Student: The target is the bacterial addiction module toxin RelE: MKVIVRAKAKDDIDDLFAWIAKDNSTVAIKMVVNVHAHINRLETDGLAHMGHAGTVAGTLELVVYPYIIVYKVYERREIVIISVVHGARNR

The starting nanobody, numbered sequentially, is: QVQLQESGGGLVQAGGSLRLSCAASGRINLLPLMGWFRQAPGKEREFVAAVLGSKGITYYADSVKGRFTISRDNAKNTVFLQMNSLKPEDTAVYYCAGIYWEDEDDDYRTYLYWGKGTQVTVSS

In silico complex, binder last:
């Protein structure tokens, strides 16, 4: 599977790092590595659908507490990471 | 393909020092994030130290602040961890990790790589 990260999603990851790092740089680094680890697992055959159905039709959500990776699986073996949001936002 | 190779682990007495190296080989520069994690038996892998971005901002876990120093040599794609004042609690397998971003038109690809680990044992 080819995984593409939208510019919005990359900005979301930068923002969550900056937000957490204000109080705890250890937690911020661990969260960024954990988010990337989950994105990397989606490249593995058979794991593309490990998220649950998202609130927007056609999307999947992968929980990396307290954040949610919102993504979509496309027919050409492509996955697009749309956003990374805090689970309390609009949920 | 990127490969991360750790070296410099070993056995040392408490109060001693070790210097770990992590060399990245392949086509990717790992400047966005390179760092060290460790895992002791029966414990989860924990963050130790990282260097981030082109400016090389460093971050440390509280348990190692003042004792460990992370540095990098961009010319050799190598990150070092100088470990001083070692304690038995520092005994673990130390893993190098790297995150790289690659432009893909108006979007990105990202890669997370882990080394195979190097054992550090601190005797009392």
């Amino acid at each position: 599977m080819k995984v593409i990260v939208r510019a919005k999603a990359k900005d979301d990851i930068d923002d969550l790092f900056a937000w957490i790092a204000k109080d705890n740089s250890t937690v911020a680094i661990k969260m960024v590595v954990n988010v990337h680890a989950h994105i990397n697992r989606l490249e593995t055959d058979g794991l593309a659908h490990m998220g649950h159905a998202g609130t927007v039709a056609g999307t999947l959500e992968l929980v990396v507490y307290p954040y949610i990776i919102v993504y979509k699986v496309y027919e050409r073996r492509e996955i697009v990471i749309i956003s990374v949001v805090h689970g309390a936002r609009n949920r | 393909q990127v490969q991360l190779q750790e070296s410099g682990g070993g056995l040392v007495q408490a109060g001693g020092s070790l210097r770990l190296s992590c060399a990245a080989s392949g086509r990717i520069n790992l400047l966005p994030l390179m760092g060290w994690f460790r895992q002791a038996p029966g414990k989860e892998r924990e963050f130790v130290a990282a260097v981030l971005g082109s400016k090389g901002i460093t971050y440390y876990a509280d348990s190692v602040k003042g004792r460990f120093t992370i540095s990098r040599d961009n010319a050799k794609n190598t990150v070092f961890l100088q470990m001083n004042s070692l304690k038995p609690e520092d005994t673990a397998v130390y893993y190098c990790a790297g995150i790289y971003w690659e432009d893909e038109d108006d979007d990105y690809r990202t890669y997370l790589y882990w080394g195979k680990g190097t054992q550090v044992t601190v005797s009392s």

Tutor: Every structure and binding outcome here is computed rather than measured.

Student: The first mutant is D107E/T110G. In the nanobody's CDR3, Asp107 touches target Ile4, Arg6 and Ala7, while Thr110 hydrogen-bonds to target His36. What happens?

Tutor: It is predicted to impair binding severely. No reliable pose emerges, so neither substitution can be singled out.

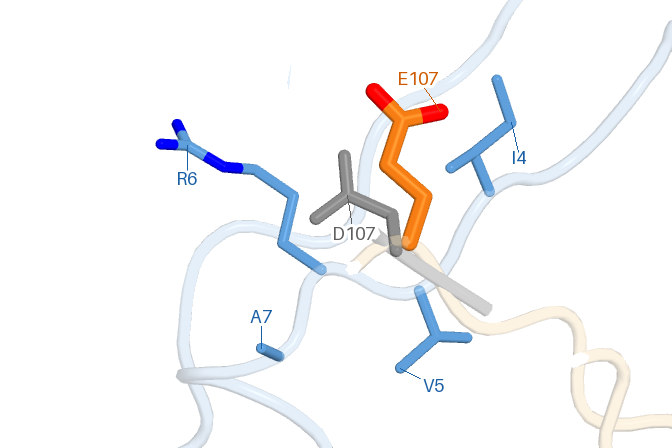
D107E near target Ile4, Arg6 and Ala7, with the old side chain gray, the new orange and target residues blue. These views use one predicted model apiece and draw its polar contacts as dashes; only those that persist from model to model count as bonds in the text.

Student: What about L52Y? Leu52, in CDR2, rests on target Phe17.

Tutor: This is predicted to improve binding and becomes the baseline. Tyr52 keeps Phe17 and adds target Ile29 and Val32, while nanobody Leu33 also reaches Ile29. The ring probably covers this hydrophobic patch more fully.

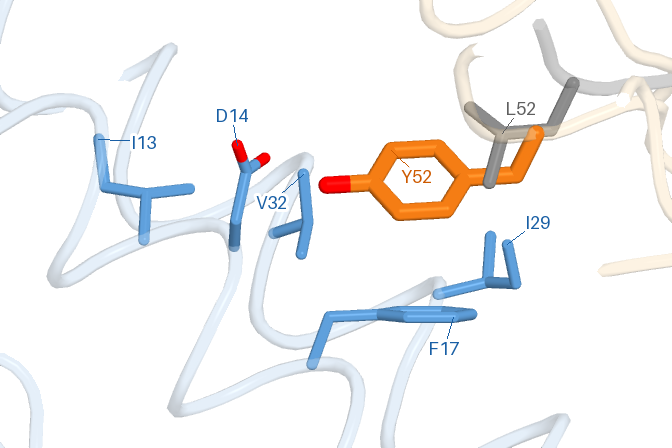
L52Y beside target Phe17, Ile29 and Val32.

Student: And Y59F/W101Q/Y108F? Tyr59 contacts target Phe17, Ser25 and Ile29; Trp101 covers target Val5, Lys10, Ile13 and His36; Tyr108 pairs with target Val5, backbone to backbone.

Tutor: The trio is predicted to diminish binding greatly. Both phenylalanines preserve their contacts, but Gln101 only grazes Lys10 and His36. Lost nonpolar packing may contribute.

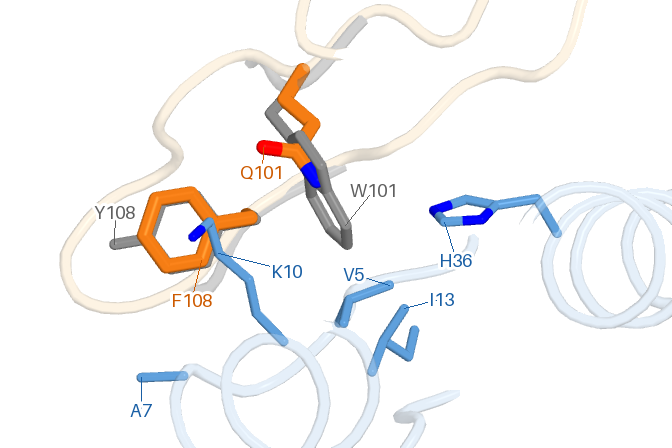
Y108F/W101Q near target Val5, Lys10 and His36.

Student: How does Y52W/I99L fare? Tyr52 covers the target's Phe17 patch, and Ile99 touches target Val33 and His36.

Tutor: It is predicted to impair binding sharply, leaving no trustworthy pose. Both substitutions retain hydrophobic character, so shape may matter.

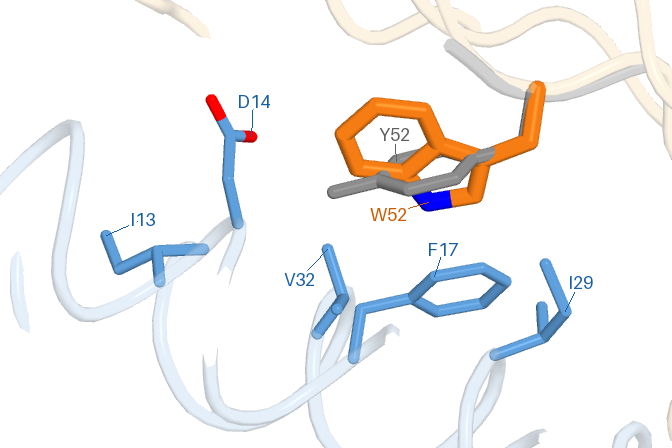
Y52W laid onto the baseline's pose, near target Phe17 and Val32.

Student: Next is W101L/Y111H. Trp101 spans target Val5, Lys10, Ile13 and His36; Tyr111 brushes target Asn40.

Tutor: This pair is predicted to diminish binding. Leu101 retains only Lys10, and His111 skims target Asn40 and Glu43. Either substitution could be responsible.

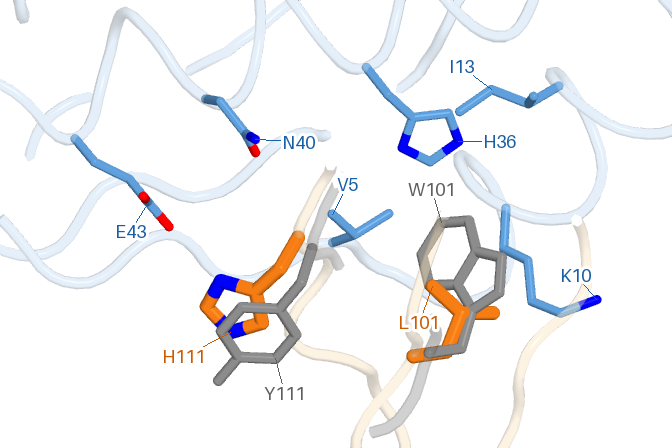
W101L/Y111H near target Lys10, His36 and Asn40.

Student: What of L33V/Y59I/Y108D? Leu33 and Tyr59 share target Ile29, and Tyr108 lies against target Ala7 and Lys10.

Tutor: These are predicted to impair binding heavily, with no dependable pose. Removing aromatic surface from separate patches is one possible cause.

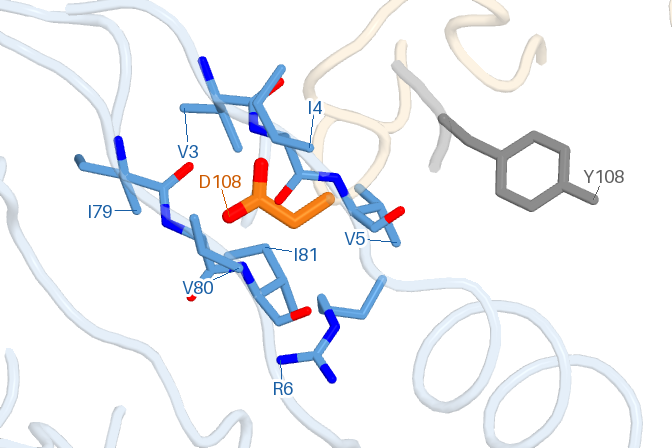
Y108D laid onto the baseline's pose, near target Ile4, Val5 and Arg6.

Student: Consider Y52K/D107N/R109T. Tyr52 contacts target Phe17, Ile29 and Val32; Asp107 touches target Ile4 and Arg6; Arg109 touches target Lys2 and Ile4 and salt-bridges to target Glu43.

Tutor: The mutant is predicted to diminish binding substantially. Lys52 keeps only Phe17, Asn107 only Ile4, and Thr109 loses the bridge. The losses may add up.

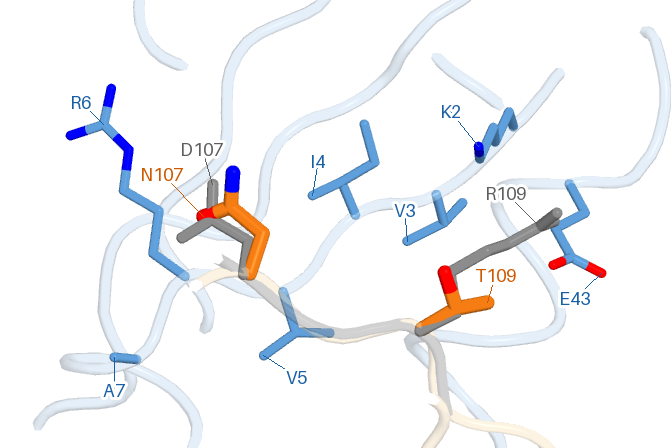
D107N/R109T near target Lys2, Arg6 and Glu43.

Student: And D107I/T110I? Asp107 sits against target Ile4 and Arg6, and Thr110 bonds to target His36.

Tutor: Together they are predicted to impair binding strongly. Ile110 packs against target Val5 and His36 without that bond, Ile107 loses Arg6, and nanobody Glu104 loses its salt bridge to target Lys2. Added hydrophobicity apparently cannot compensate.

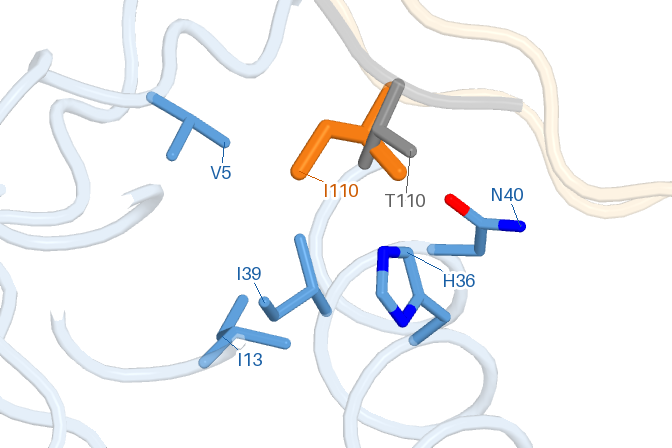
T110I near target Val5 and His36.

Student: What does T110H do alone, replacing the threonine bonded to target His36?

Tutor: It is predicted to diminish binding. Yet His110 hydrogen-bonds to His36 and reaches target Ile39 and Asn40. Nanobody Trp114 loses target Val33, so the bulkier residue may displace its neighbours.

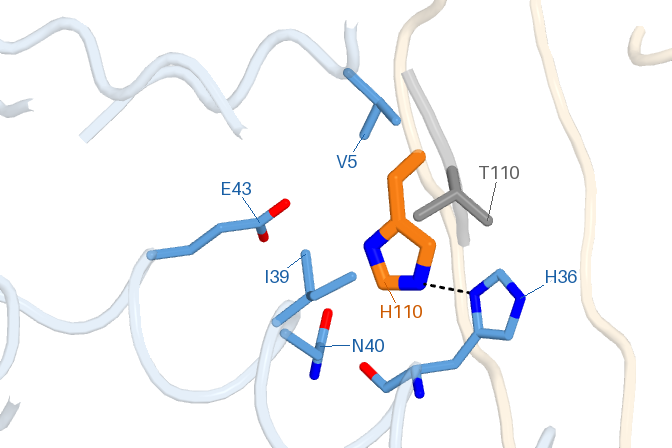
T110H near target His36, Ile39 and Asn40.

Student: How about Y59I/I99Q/L112S? Tyr59 meets target Phe17, Ser25 and Ile29; Ile99 and Leu112 both meet target Val33 and His36.

Tutor: This is predicted to impair binding drastically, and no convincing pose remains. Polar replacements plausibly suit the surface around Val33 poorly.

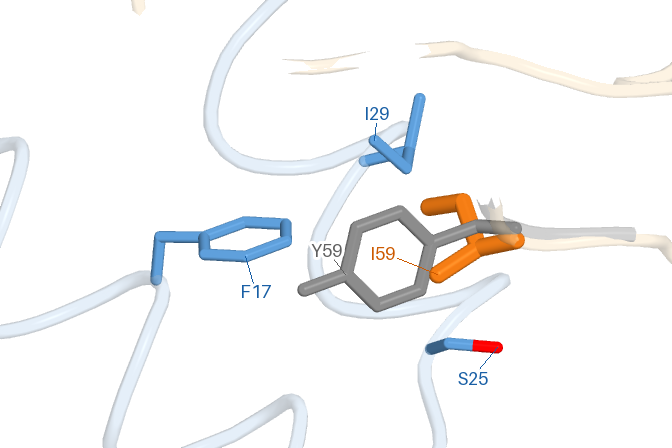
Y59I laid onto the baseline's pose, near target Phe17, Ser25 and Ile29.

Student: Then P32K/D105G, in CDR1 and CDR3 respectively. Neither original residue steadily touches the target.

Tutor: The pair is predicted to boost binding and becomes the baseline. Lys32 forms a salt bridge with target Asp14, despite the like-charged target Lys10 nearby. Gly105 makes no lasting contact. The bridge is a plausible explanation, though neither substitution appears alone.

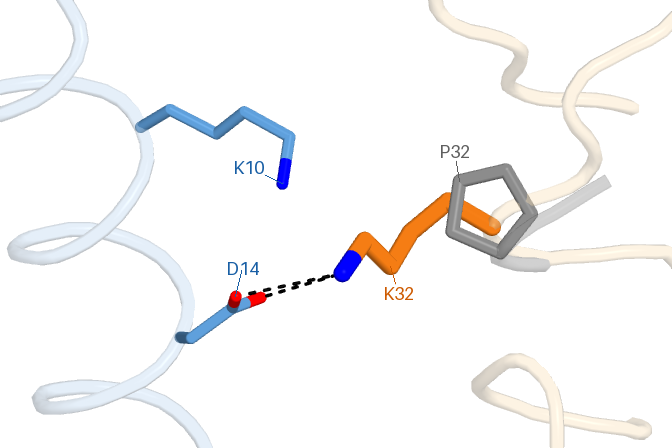
P32K beside target Lys10 and Asp14.

Student: What follows from W101D/L112R? Trp101 covers target Val5, Lys10, Ile13 and His36, while Leu112 touches target His36 and Ala37.

Tutor: They are predicted to diminish binding severely, without a credible pose. Burying charges at these packing sites is probably costly.

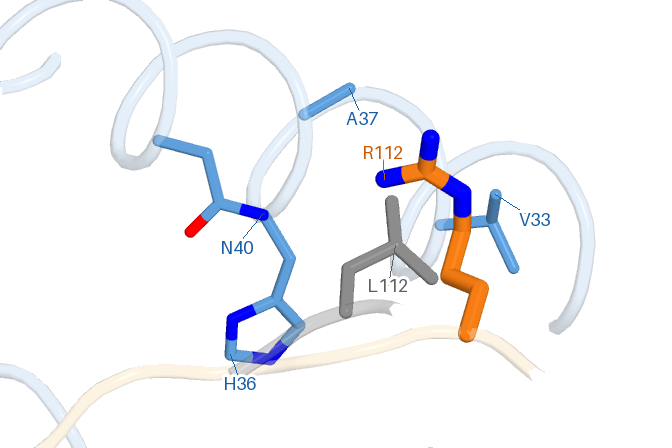
L112R near target Val33, His36 and Ala37.

Student: And W101L/R109I? Trp101 has those same partners, and Arg109 now rests on target Lys2.

Tutor: Predicted binding is essentially unchanged, so the baseline stays. Leu101 keeps only Lys10, and Ile109 grazes target Lys2 and Val3. New hydrogen bonds, from nanobody Lys32 to target His36 and nanobody Asp107 to target Ala7, may offset the losses.

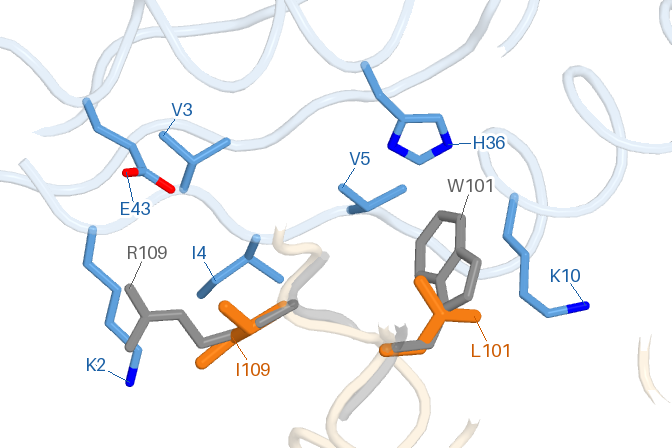
W101L/R109I near target Lys2, Val3 and Lys10.

Student: What about R109Y/Y111Q, where Arg109 touches target Lys2 and Tyr111 brushes target Asn40?

Tutor: It is predicted to impair binding greatly. Tyr109 hydrogen-bonds to Lys2 and Gln111 to target Glu43, while a little packing disappears elsewhere. These contacts do not explain so large a drop.

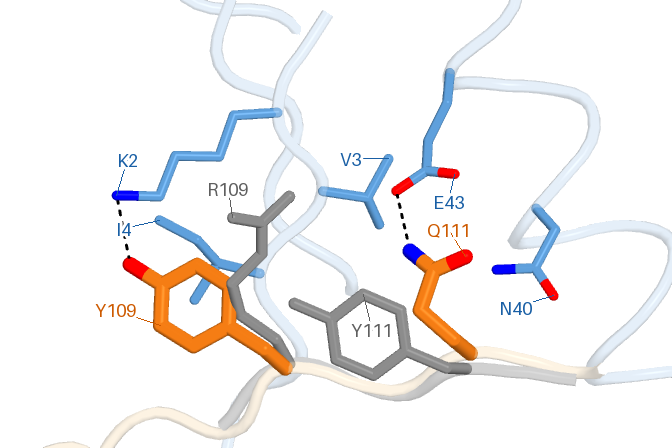
R109Y/Y111Q near target Lys2, Asn40 and Glu43.

Student: Next, L33Y/A50Y/D106S. Leu33 and Ala50 contact target Ile29; Asp106 skims target Ala7.

Tutor: The combination is predicted to diminish binding sharply and yields no reliable pose. The added rings may crowd Ile29.

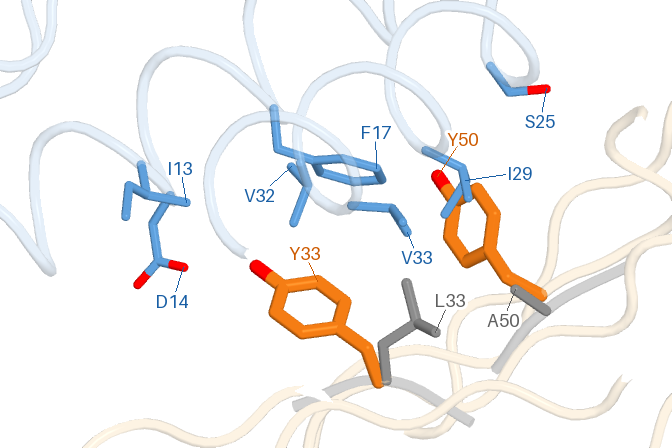
L33Y/A50Y laid onto the baseline's pose, near target Phe17, Ile29 and Val33.

Student: And L33Y/Y59L? Both original residues touch target Ile29, with Tyr59 also on target Phe17 and Ser25.

Tutor: This is predicted to impair binding heavily. Leu59 keeps the same partners and Tyr33 adds target Val33, so the contacts leave the cause unclear.

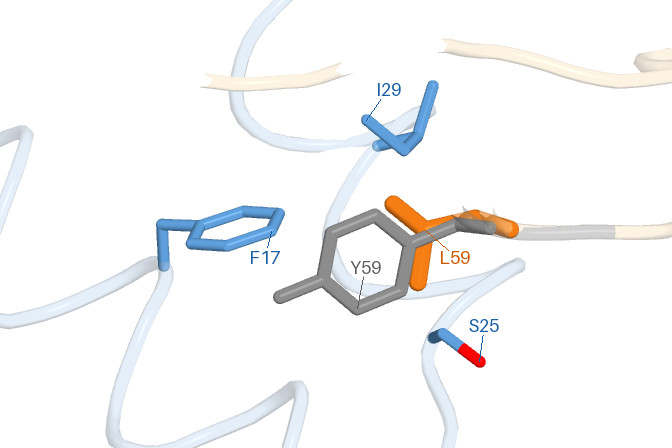
Y59L near target Phe17, Ser25 and Ile29.

Student: How does W101N/Y108W do? Trp101 covers target Val5, Lys10, Ile13 and His36; Tyr108 pairs with Val5 and touches target Ala7 and Lys10.

Tutor: It is predicted to diminish binding substantially. Asn101 scarcely reaches Lys10, and Trp108 keeps the backbone pairing but loses Ala7. As with glutamine and aspartate, polarity at 101 may be unsuitable.

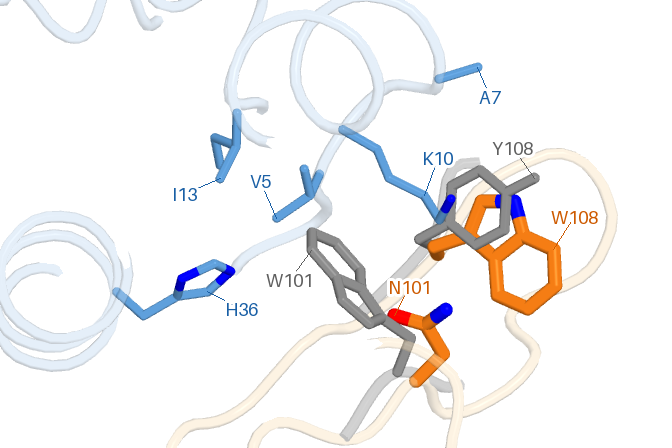
Y108W/W101N near target Val5, Ala7 and Lys10.

Student: What about Y100F/W101L/T110A? Tyr100 has no steady target contact, Trp101 spans the target's Val5, Lys10, Ile13 and His36, and Thr110 bonds to His36.

Tutor: These are predicted to improve binding, giving a new baseline. Phe100 stays off the target, Leu101 touches only Lys10, and Ala110 makes glancing contacts. Meanwhile, nanobody Asp107 and Arg109 gain hydrogen bonds to the backbone of target Ala7 and Val3. Smaller side chains might let CDR3 settle against that stretch, but no substitution earns individual credit, and earlier W101L mutants brought no gain.

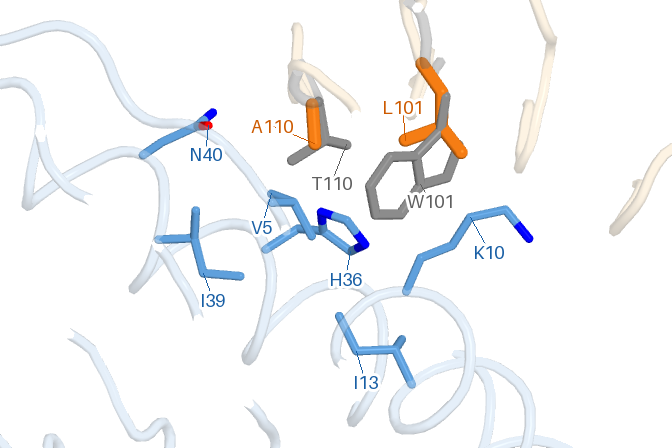
W101L/T110A near target Val5, Lys10 and His36.

Student: Which design is best overall?

Tutor: That last mutant, which carries P32K/L52Y/Y100F/W101L/D105G/T110A and is predicted to bind far better than the start: QVQLQESGGGLVQAGGSLRLSCAASGRINLLKLMGWFRQAPGKEREFVAAVYGSKGITYYADSVKGRFTISRDNAKNTVFLQMNSLKPEDTAVYYCAGIFLEDEGDDYRAYLYWGKGTQVTVSS

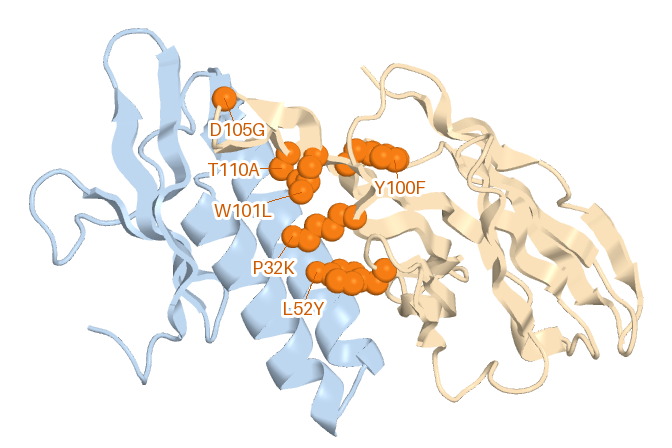
The final complex, with the target pale blue, the nanobody pale orange and changed side chains as orange spheres.

Student: So what does this target want from a binder?

Tutor: The predictions favor hydrophobic cover along its helices. Nanobody Leu33, Phe47, Ala50, Tyr52 and Tyr59 surround target Ile29, with the tyrosines also covering Phe17. Nanobody Phe37, Ile99, Leu112 and Trp114 meet target Val33. Tyrosine at 52 is the only gain shown in isolation.

They also favor complementary charges: nanobody Lys32 with target Asp14, Glu104 with target Lys2, and Asp107 with target Arg6. Nanobody Tyr108 and Arg109 bond to the backbone of the target's first strand. Position 101 seems to need a nonpolar side chain, and 110 a small one such as alanine or threonine, although the glycine mutant fares poorly.

They disfavor bulk at 110 and, judging only from combined substitutions, polar residues at 99, 101 or 112, extra rings at 33 or 50, and replacing Tyr52, Tyr59 or Asp107. More contacts alone do not ensure better predicted binding.